Sequence variants of a minibinder against a DUF4919 protein

The target was a DUF4919 domain-containing protein from Nocardioides.

Target sequence: MTTYADLVTAYLDDPGPETLGPLRRAVRGSAGFTPDLDLDSVDRLLAAGSYAATAAELKRAMPGAIFSPSAHLRMATALAGSGDDRAAARERQVARAALRSIRSTGDGSEQHPWSVLRINDEYDMLRALDKVRDRQDLVETGGRRLDRLTCTDGTVVHFDATSFA

Starting binder sequence: MSLLERLKAFKDSLDPENITEEQVEEFIDLLDEAIEKNPALANAFYLQLGDPEDVEEIMEVDGDDLIGFLKTMIRVFERQ

Modelled complex:
Amino acid sequence: MTTYADLVTAYLDDPGPETLGPLRRAVRGSAGFTPDLDLDSVDRLLAAGSYAATAAELKRAMPGAIFSPSAHLRMATALAGSGDDRAAARERQVARAALRSIRSTGDGSEQHPWSVLRINDEYDMLRALDKVRDRQDLVETGGRRLDRLTCTDGTVVHFDATSFA
Amino acid sequence: MSLLERLKAFKDSLDPENITEEQVEEFIDLLDEAIEKNPALANAFYLQLGDPEDVEEIMEVDGDDLIGFLKTMIRVFERQ
């Protein structure tokens, strides 16, 4: 039986699509994984300054949300608000690693779309590119389903939506 | 000393049955430096050890598991 430790070790030893794919599949199958990560309650807790409750809720989303930049950035805010700047900085690094994993899956073109675990990761990627979504279209071509995101500056990027059911 | 050499020396200094608070503080310093160089290690940390964030939570981690994660970090930097 392949464990998270085995999958993580393989990914760390040789980062790339061949080792990322099995790790992502395990994360998709984990308890608590949801394709539509709902951060509304987390955002309400943060706005209320309830940092310990925010952190607790985000911990309950793990390991399913381990590759969500949004989740880790909110955890960083909660930890910084609680005075733990070192743990907050660590969480920001995890968010960056999650974004880098997405970038490694393609280039955003129709031919080489990015691959993500959940729809919110697509929006995290746009935010990392400093882009604002204007329109989103589902494109079906050659047995693939792509999310085509058109940004307000005219930039167009594509994400592989085939695995979203 | 290189981060790799410091990680090896630190791991060899640990007794998994008797890890002190001062040693956990050193672990956090090494962890933070390692993550700065390779952020994916933060994912490994969470997946292998759960989600311990501070000294008190890390003190509760099984010493064998802590040493196991040190071995993971060492393996990563040996390949570079």
């Amino acid at each position: 039986m392949t464990t998270y430790a085995d999958l993580v070790t393989a990914y760390l030893d040789d980062p790339g699509p061949e080792t990322l794919g099995p790790l992502r599949r395990a994360v998709r199958g984990s308890a608590g994984f949801t394709p539509d990560l709902d951060l509304d309650s987390v955002d309400r807790l943060l706005a209320a300054g309830s940092y310990a409750a925010t952190a607790a809720e985000l911990k309950r989303a793990m390991p399913g949300a381990i590759f969500s930049p949004s989740a880790h950035l909110r955890m960083a805010t909660a930890l910084a608000g609680s005075g733990d700047d070192r743990a907050a900085a660590r969480e920001r690094q995890v968010a960056r690693a999650a974004l880098r994993s997405i970038r490694s899956t393609g280039d955003g073109s129709e031919q080489h779309p990015w691959s993500v675990l959940r729809i919110n990761d697509e929006y995290d990627m746009l935010r990392a590119l400093d882009k604002v979504r204007d329109r989103q279209d589902l494109v079906e071509t050659g047995g693939r389903r792509l999310d085509r995101l058109t940004c307000t500056d005219g930039t167009v990027v594509h994400f592989d939506a085939t695995s979203f059911a | 000393m290189s981060l790799l050499e410091r990680l090896k020396a630190f791991k060899d200094s640990l007794d998994p049955e008797n890890i002190t608070e001062e040693q956990v503080e050193e672990f956090i310093d090494l962890l933070d430096e390692a993550i700065e160089k390779n952020p994916a290690l933060a994912n490994a940390f969470y997946l292998q050890l759960g989600d311990p964030e501070d000294v008190e939570e890390i003190m509760e981690v099984d010493g064998d598991d802590l040493i196991g994660f040190l071995k993971t970090m060492i393996r990563v930097f040996e390949r570079q």

Every structure and effect reported here came from a computational prediction of the interface, and none was measured.

The starting binder served as the first parent sequence, meaning the best design so far, on which a variant was built and against which it was judged. The first mutation, p.Ala44Tyr, replaced a helix 3 alanine that rested against the target's Val8. Once it was made, the binder was predicted to grip the target far more loosely than the parent sequence did. The variant could not be placed reliably on the target and was dropped. The ring may have been too bulky for this spot.

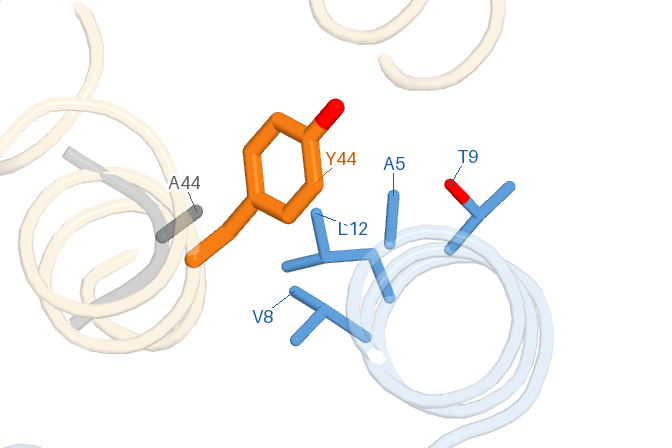
The p.Ala44Tyr mutation, with the old side chain in gray, the new one in orange, and target residues Ala5, Val8, Thr9 and Leu12 in blue. Throughout, dashed lines are the polar contacts of just the one model drawn; only those that persist from model to model count as bonds in the text.

The next variant paired p.Ala44Ser with p.Arg75Val. In helix 5, Arg75 had touched the target's Thr9 and formed a salt bridge with its Asp13. Predicted binding was on par with the parent sequence, which was retained. Ser44 still met target Val8, while Val75 lost the bridge and only grazed Thr9, suggesting that this ion pair was dispensable.

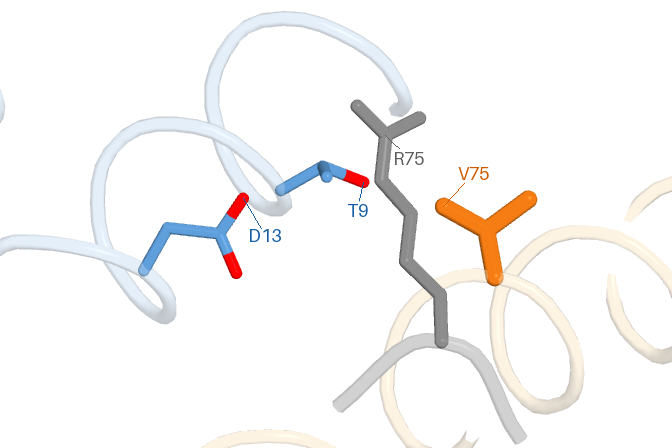
The p.Arg75Val mutation beside target Thr9 and Asp13.

The mutation p.Glu53Tyr altered a loop glutamate that touched target Leu79 and paired with Arg90, but also lay near the target's negatively charged Glu91. Incorporating it left predicted affinity about the same, and it was not kept. The tyrosine lay against target Lys59, Met75 and Leu79 and preserved a backbone hydrogen bond to Arg90. Added packing and reduced repulsion may have offset the lost salt bridge.

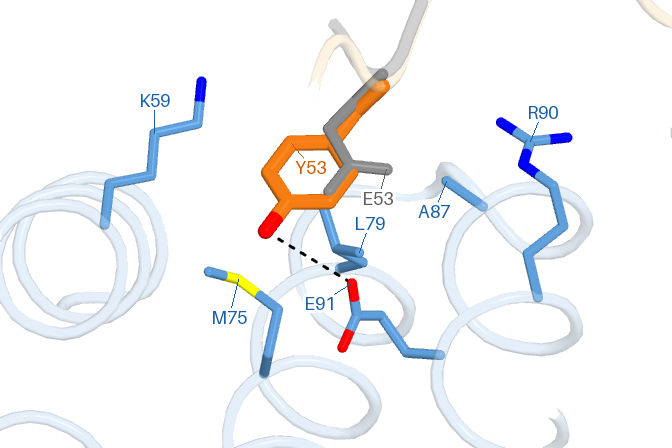
The p.Glu53Tyr mutation with target Lys59, Met75, Leu79, Arg90 and Glu91.

In the same loop, p.Asp51Tyr replaced an aspartate that made a backbone hydrogen bond to target Lys59 and also sat near Glu91. With this change, the modelled grip was far tighter than that of the parent sequence. Tyr51 nestled among target Lys59, Met62, Ile66, His72 and Glu91, hydrogen bonding to the last two. It probably helped by filling a partly hydrophobic site while exchanging a repelling charge for a hydrogen bond donor. This variant became the parent sequence.

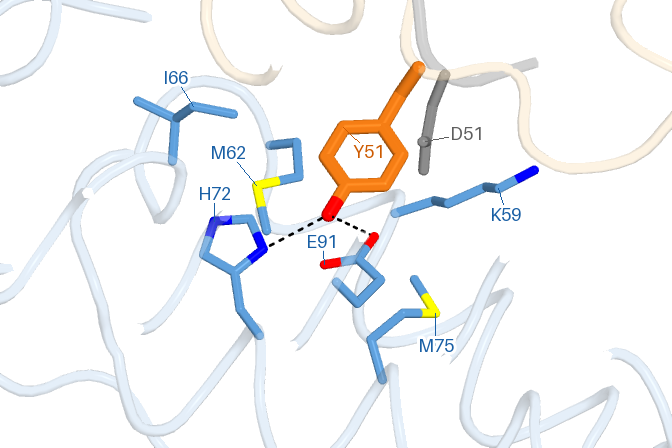
The p.Asp51Tyr mutation among target Lys59, Met62, Ile66, His72 and Glu91.

In helix 3, p.Pro39Ser changed a proline that only brushed target Gln93, Ala97 and Arg100. The prediction put the variant level with the parent sequence, so proline stayed. Serine touched Gln93 and hydrogen bonded to Arg100, but such a bond competes with water and may have offered little net gain.

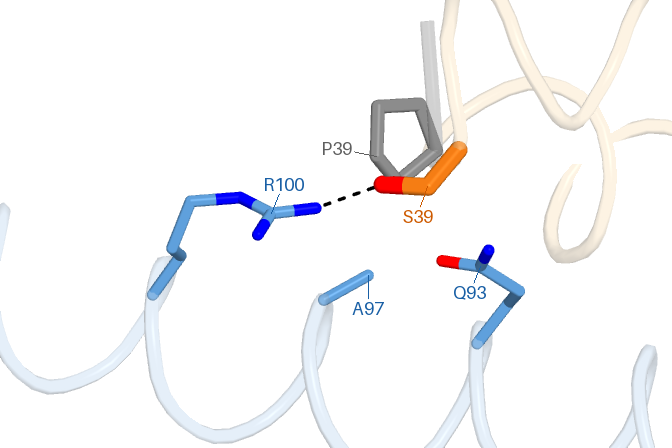
The p.Pro39Ser mutation near target Gln93, Ala97 and Arg100.

Another variant combined p.Glu53His with p.Val76Thr. Glu53 still paired with target Arg90 close to Glu91, and Val76 in helix 5 leaned on target Leu12. Incorporating both boosted predicted affinity, and both entered the parent sequence. His53 hydrogen bonded to target Lys59 and Glu91 and contacted Met75, Leu79 and Ala87, whereas Thr76 scarcely reached Leu12. The histidine's bonds offered the likelier explanation, since removing the charge with tyrosine had not sufficed earlier, but neither mutation was tested alone.

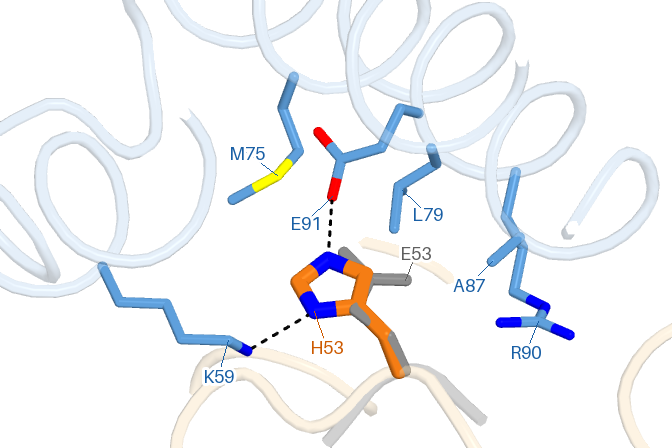
The p.Glu53His mutation among target Lys59, Met75, Leu79, Ala87 and Glu91.

In helix 2, p.Asp32Trp replaced an aspartate that formed salt bridges with target Arg86 and Arg90. Once tryptophan was in place, the binder was expected to hold the target more loosely than the parent sequence did, and the variant was set aside. The ring lay on target Arg90, Gln93 and Val94, but the bridges vanished and the binder's Ile35 and Tyr46 lost packing. This positively charged patch seemed to prefer a small acid to a large aromatic group.

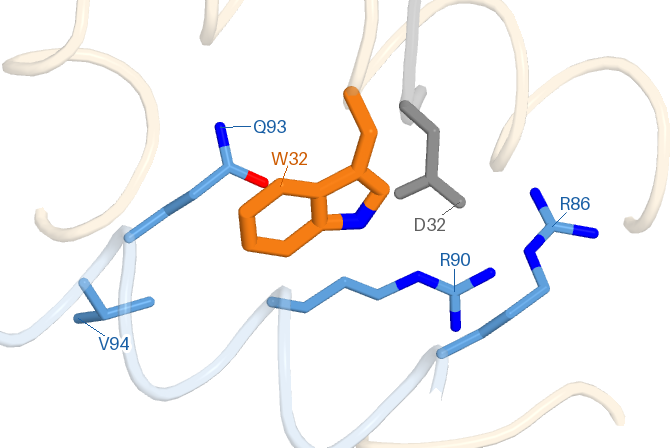
The p.Asp32Trp mutation with target Arg86, Arg90, Gln93 and Val94.

The mutation p.Ala44Ser was then tried alone, at the alanine facing target Val8. Computed binding was comparable to that of the parent sequence, which kept its alanine. Serine made only glancing contact with target Val8 and Leu12, and the binder's Leu41 lost its contact with Leu12. Taken with the tyrosine result, this suggested that size mattered more than polarity at position 44.

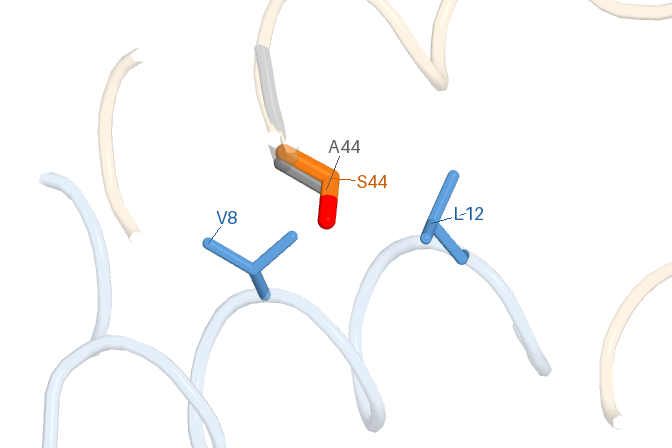
The p.Ala44Ser mutation beside target Val8 and Leu12.

Further along helix 3, p.Tyr46Trp changed a tyrosine that sat among target Ile66, His72, Glu91 and Val94 and hydrogen bonded to Glu91. Incorporating it sharply reduced predicted affinity, and it was discarded. Tryptophan reached the same residues plus target Arg90, but lacked the hydrogen bond, and the binder's Tyr51 and His53 lost their bonds to target Lys59. The larger ring probably disturbed the fit of that loop.

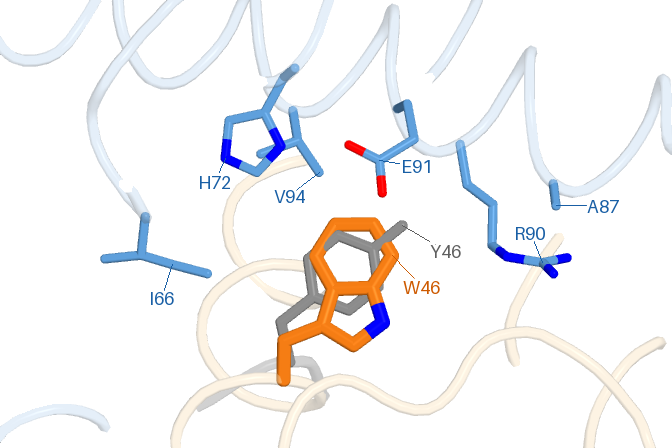
The p.Tyr46Trp mutation among target Ile66, His72, Arg90, Glu91 and Val94.

The mutation p.Tyr51Gln revisited the loop tyrosine, which now contacted target Lys59, Met62, His72, Met75 and Glu91. With glutamine there, the modelled grip was looser than that of the parent sequence, so tyrosine remained. Gln51 still hydrogen bonded to Glu91, but the ring's packing was gone, as was the bond from the binder's His53 to Lys59. A neutral donor apparently could not replace the aromatic surface.

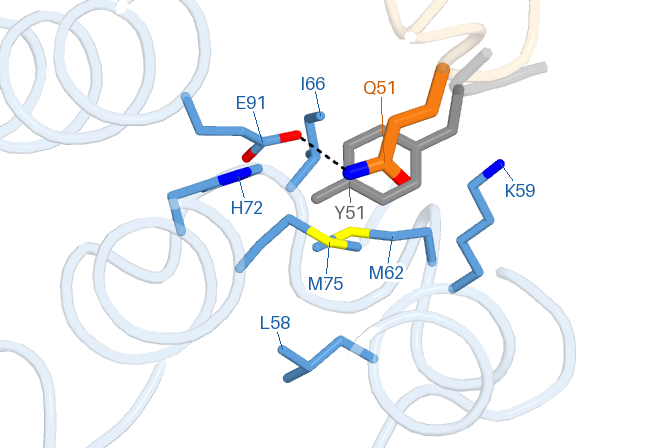
The p.Tyr51Gln mutation among target Lys59, Met62, His72, Met75 and Glu91.

Next, p.Ala42Gly removed a helix 3 methyl group that lightly touched target Val94. The binder was predicted to be tighter than the parent sequence and took its place. Glycine itself hardly met Val94, but the binder's Ile35 and Glu36 gained contact with target Gln93, and its Asn43 hydrogen bonded to the backbone of target Ile66. Although glycine usually costs helix stability, here it may have let neighboring residues settle closer to the target.

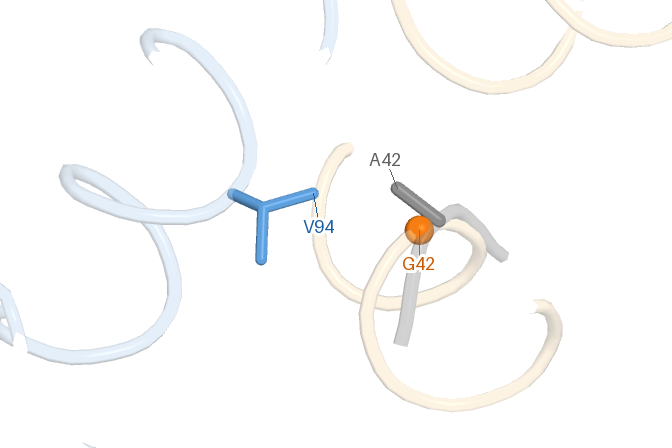
The p.Ala42Gly mutation beside target Val94.

The loop mutation p.Asp54Thr replaced an aspartate just within reach of target Asp84. Incorporating it did not appreciably alter computed affinity, and it was not adopted. Threonine was equally peripheral, and the binder's His53 lost contact with target Ala87. The two aspartates had perhaps been too far apart for their repulsion to matter.

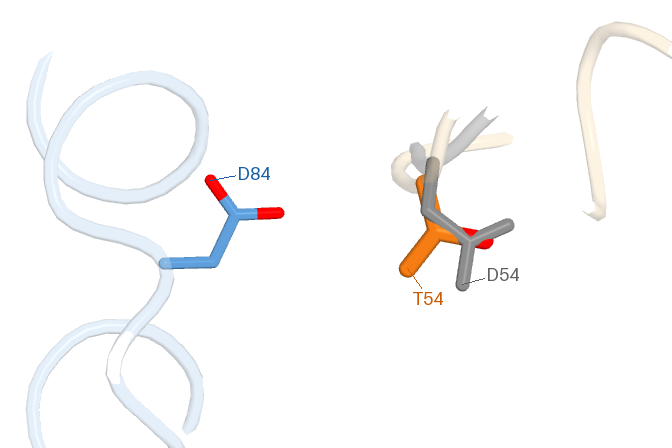
The p.Asp54Thr mutation beside target Asp84.

In another loop, p.Asn38Arg changed an asparagine that skimmed target Leu12. Once it was made, the binder was expected to grip about as tightly as the parent sequence, which stayed unchanged. Arginine hydrogen bonded to the backbone of Leu12, but the cost of ordering its long side chain may have cancelled any benefit.

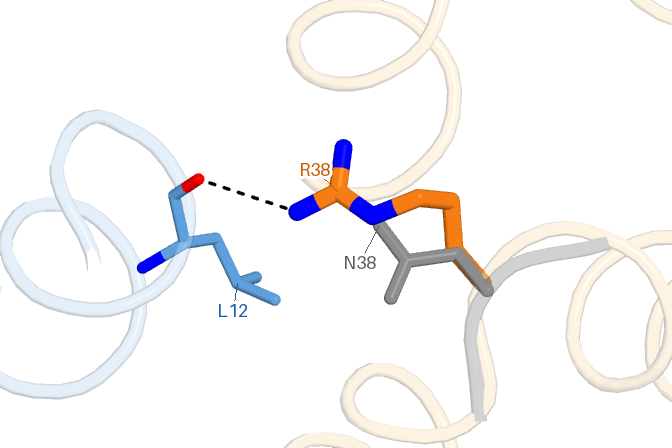
The p.Asn38Arg mutation beside target Leu12.

In helix 2, p.Ile28Tyr replaced an isoleucine in marginal contact with target Arg86 and Arg90. The prediction was on par with the parent sequence, and isoleucine was retained. Tyr28 rested on Arg90 and made a backbone hydrogen bond to Arg86, while the binder's Asn43, Leu47 and His53 gave up contacts. Gains and losses plausibly balanced.

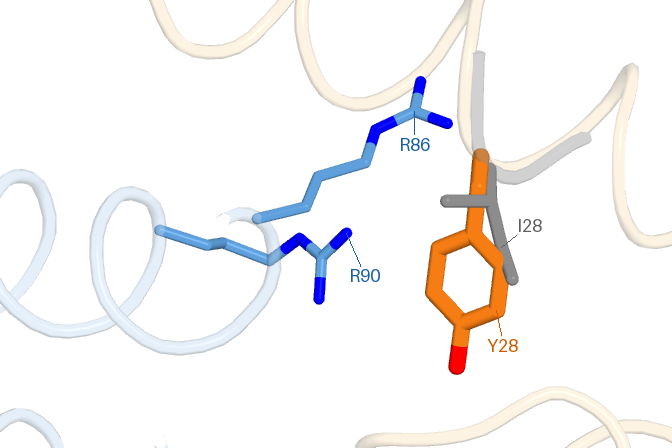
The p.Ile28Tyr mutation near target Arg86 and Arg90.

The adjacent mutation, p.Asp29Glu, lengthened an acid that formed a salt bridge with target Arg86. Incorporating it left predicted affinity essentially unchanged, and it was not carried forward. Glu29 only grazed Arg86, but the binder's Asp32 now pressed against that arginine and may have compensated.

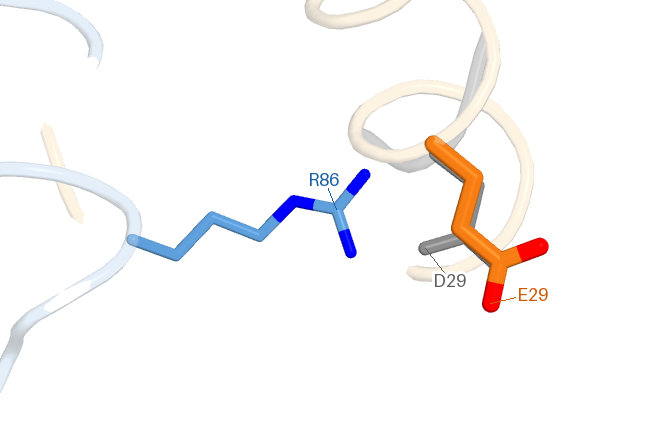
The p.Asp29Glu mutation beside target Arg86.

A further variant joined p.Tyr46Phe with p.Thr76Val. Tyr46 had been hydrogen bonded to target Glu91, and Thr76 had made faint contact with target Leu12. With both changes, the modelled grip was about as tight as that of the parent sequence, and neither was kept. Phe46 lost the bond but stayed against target Ile66, His72, Glu91 and Val94, while Val76 restored packing on Leu12. Ring size therefore seemed more important than the hydroxyl at position 46, although the valine could have masked a loss.

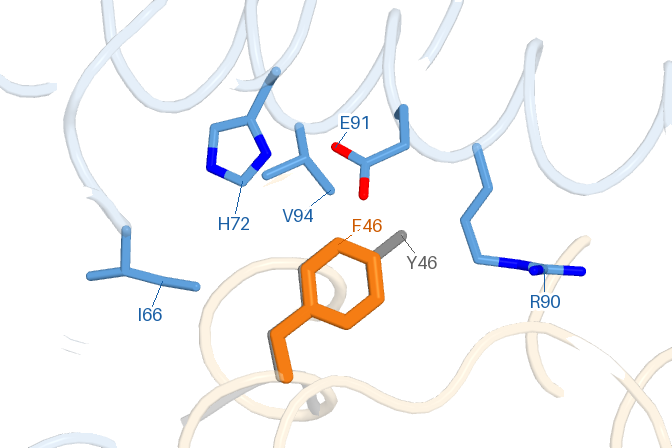
The p.Tyr46Phe mutation among target Ile66, His72, Arg90, Glu91 and Val94.

The best design overall carried p.Ala42Gly, p.Asp51Tyr, p.Glu53His and p.Val76Thr. It was predicted to bind far better than the starting binder, with a confidently modelled interface.

Final binder sequence: MSLLERLKAFKDSLDPENITEEQVEEFIDLLDEAIEKNPALGNAFYLQLGYPHDVEEIMEVDGDDLIGFLKTMIRTFERQ

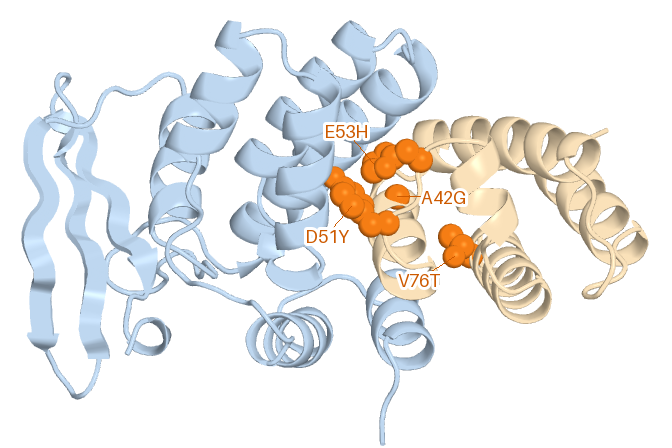
The final complex, with the target in pale blue, the binder in pale orange, and side chains that differ from the start as orange spheres.

For this target, the predictions favored an interface centered on binder positions 46, 51 and 53, gathered around the target's Glu91. They favored a single aromatic ring at 46, a tyrosine that both packed and hydrogen bonded at 51, and probably a histidine at 53. Around this center they preferred an acid at 32 facing target Arg86 and Arg90, glycine at 42, and a small side chain at 44. Extra hydrogen bonds from positions 28, 38 and 39 brought no clear predicted gain. The choices to avoid, according to the predictions, were tyrosine at 44, tryptophan at 32 or 46, and an acid or a flexible polar side chain in place of the ring at 51.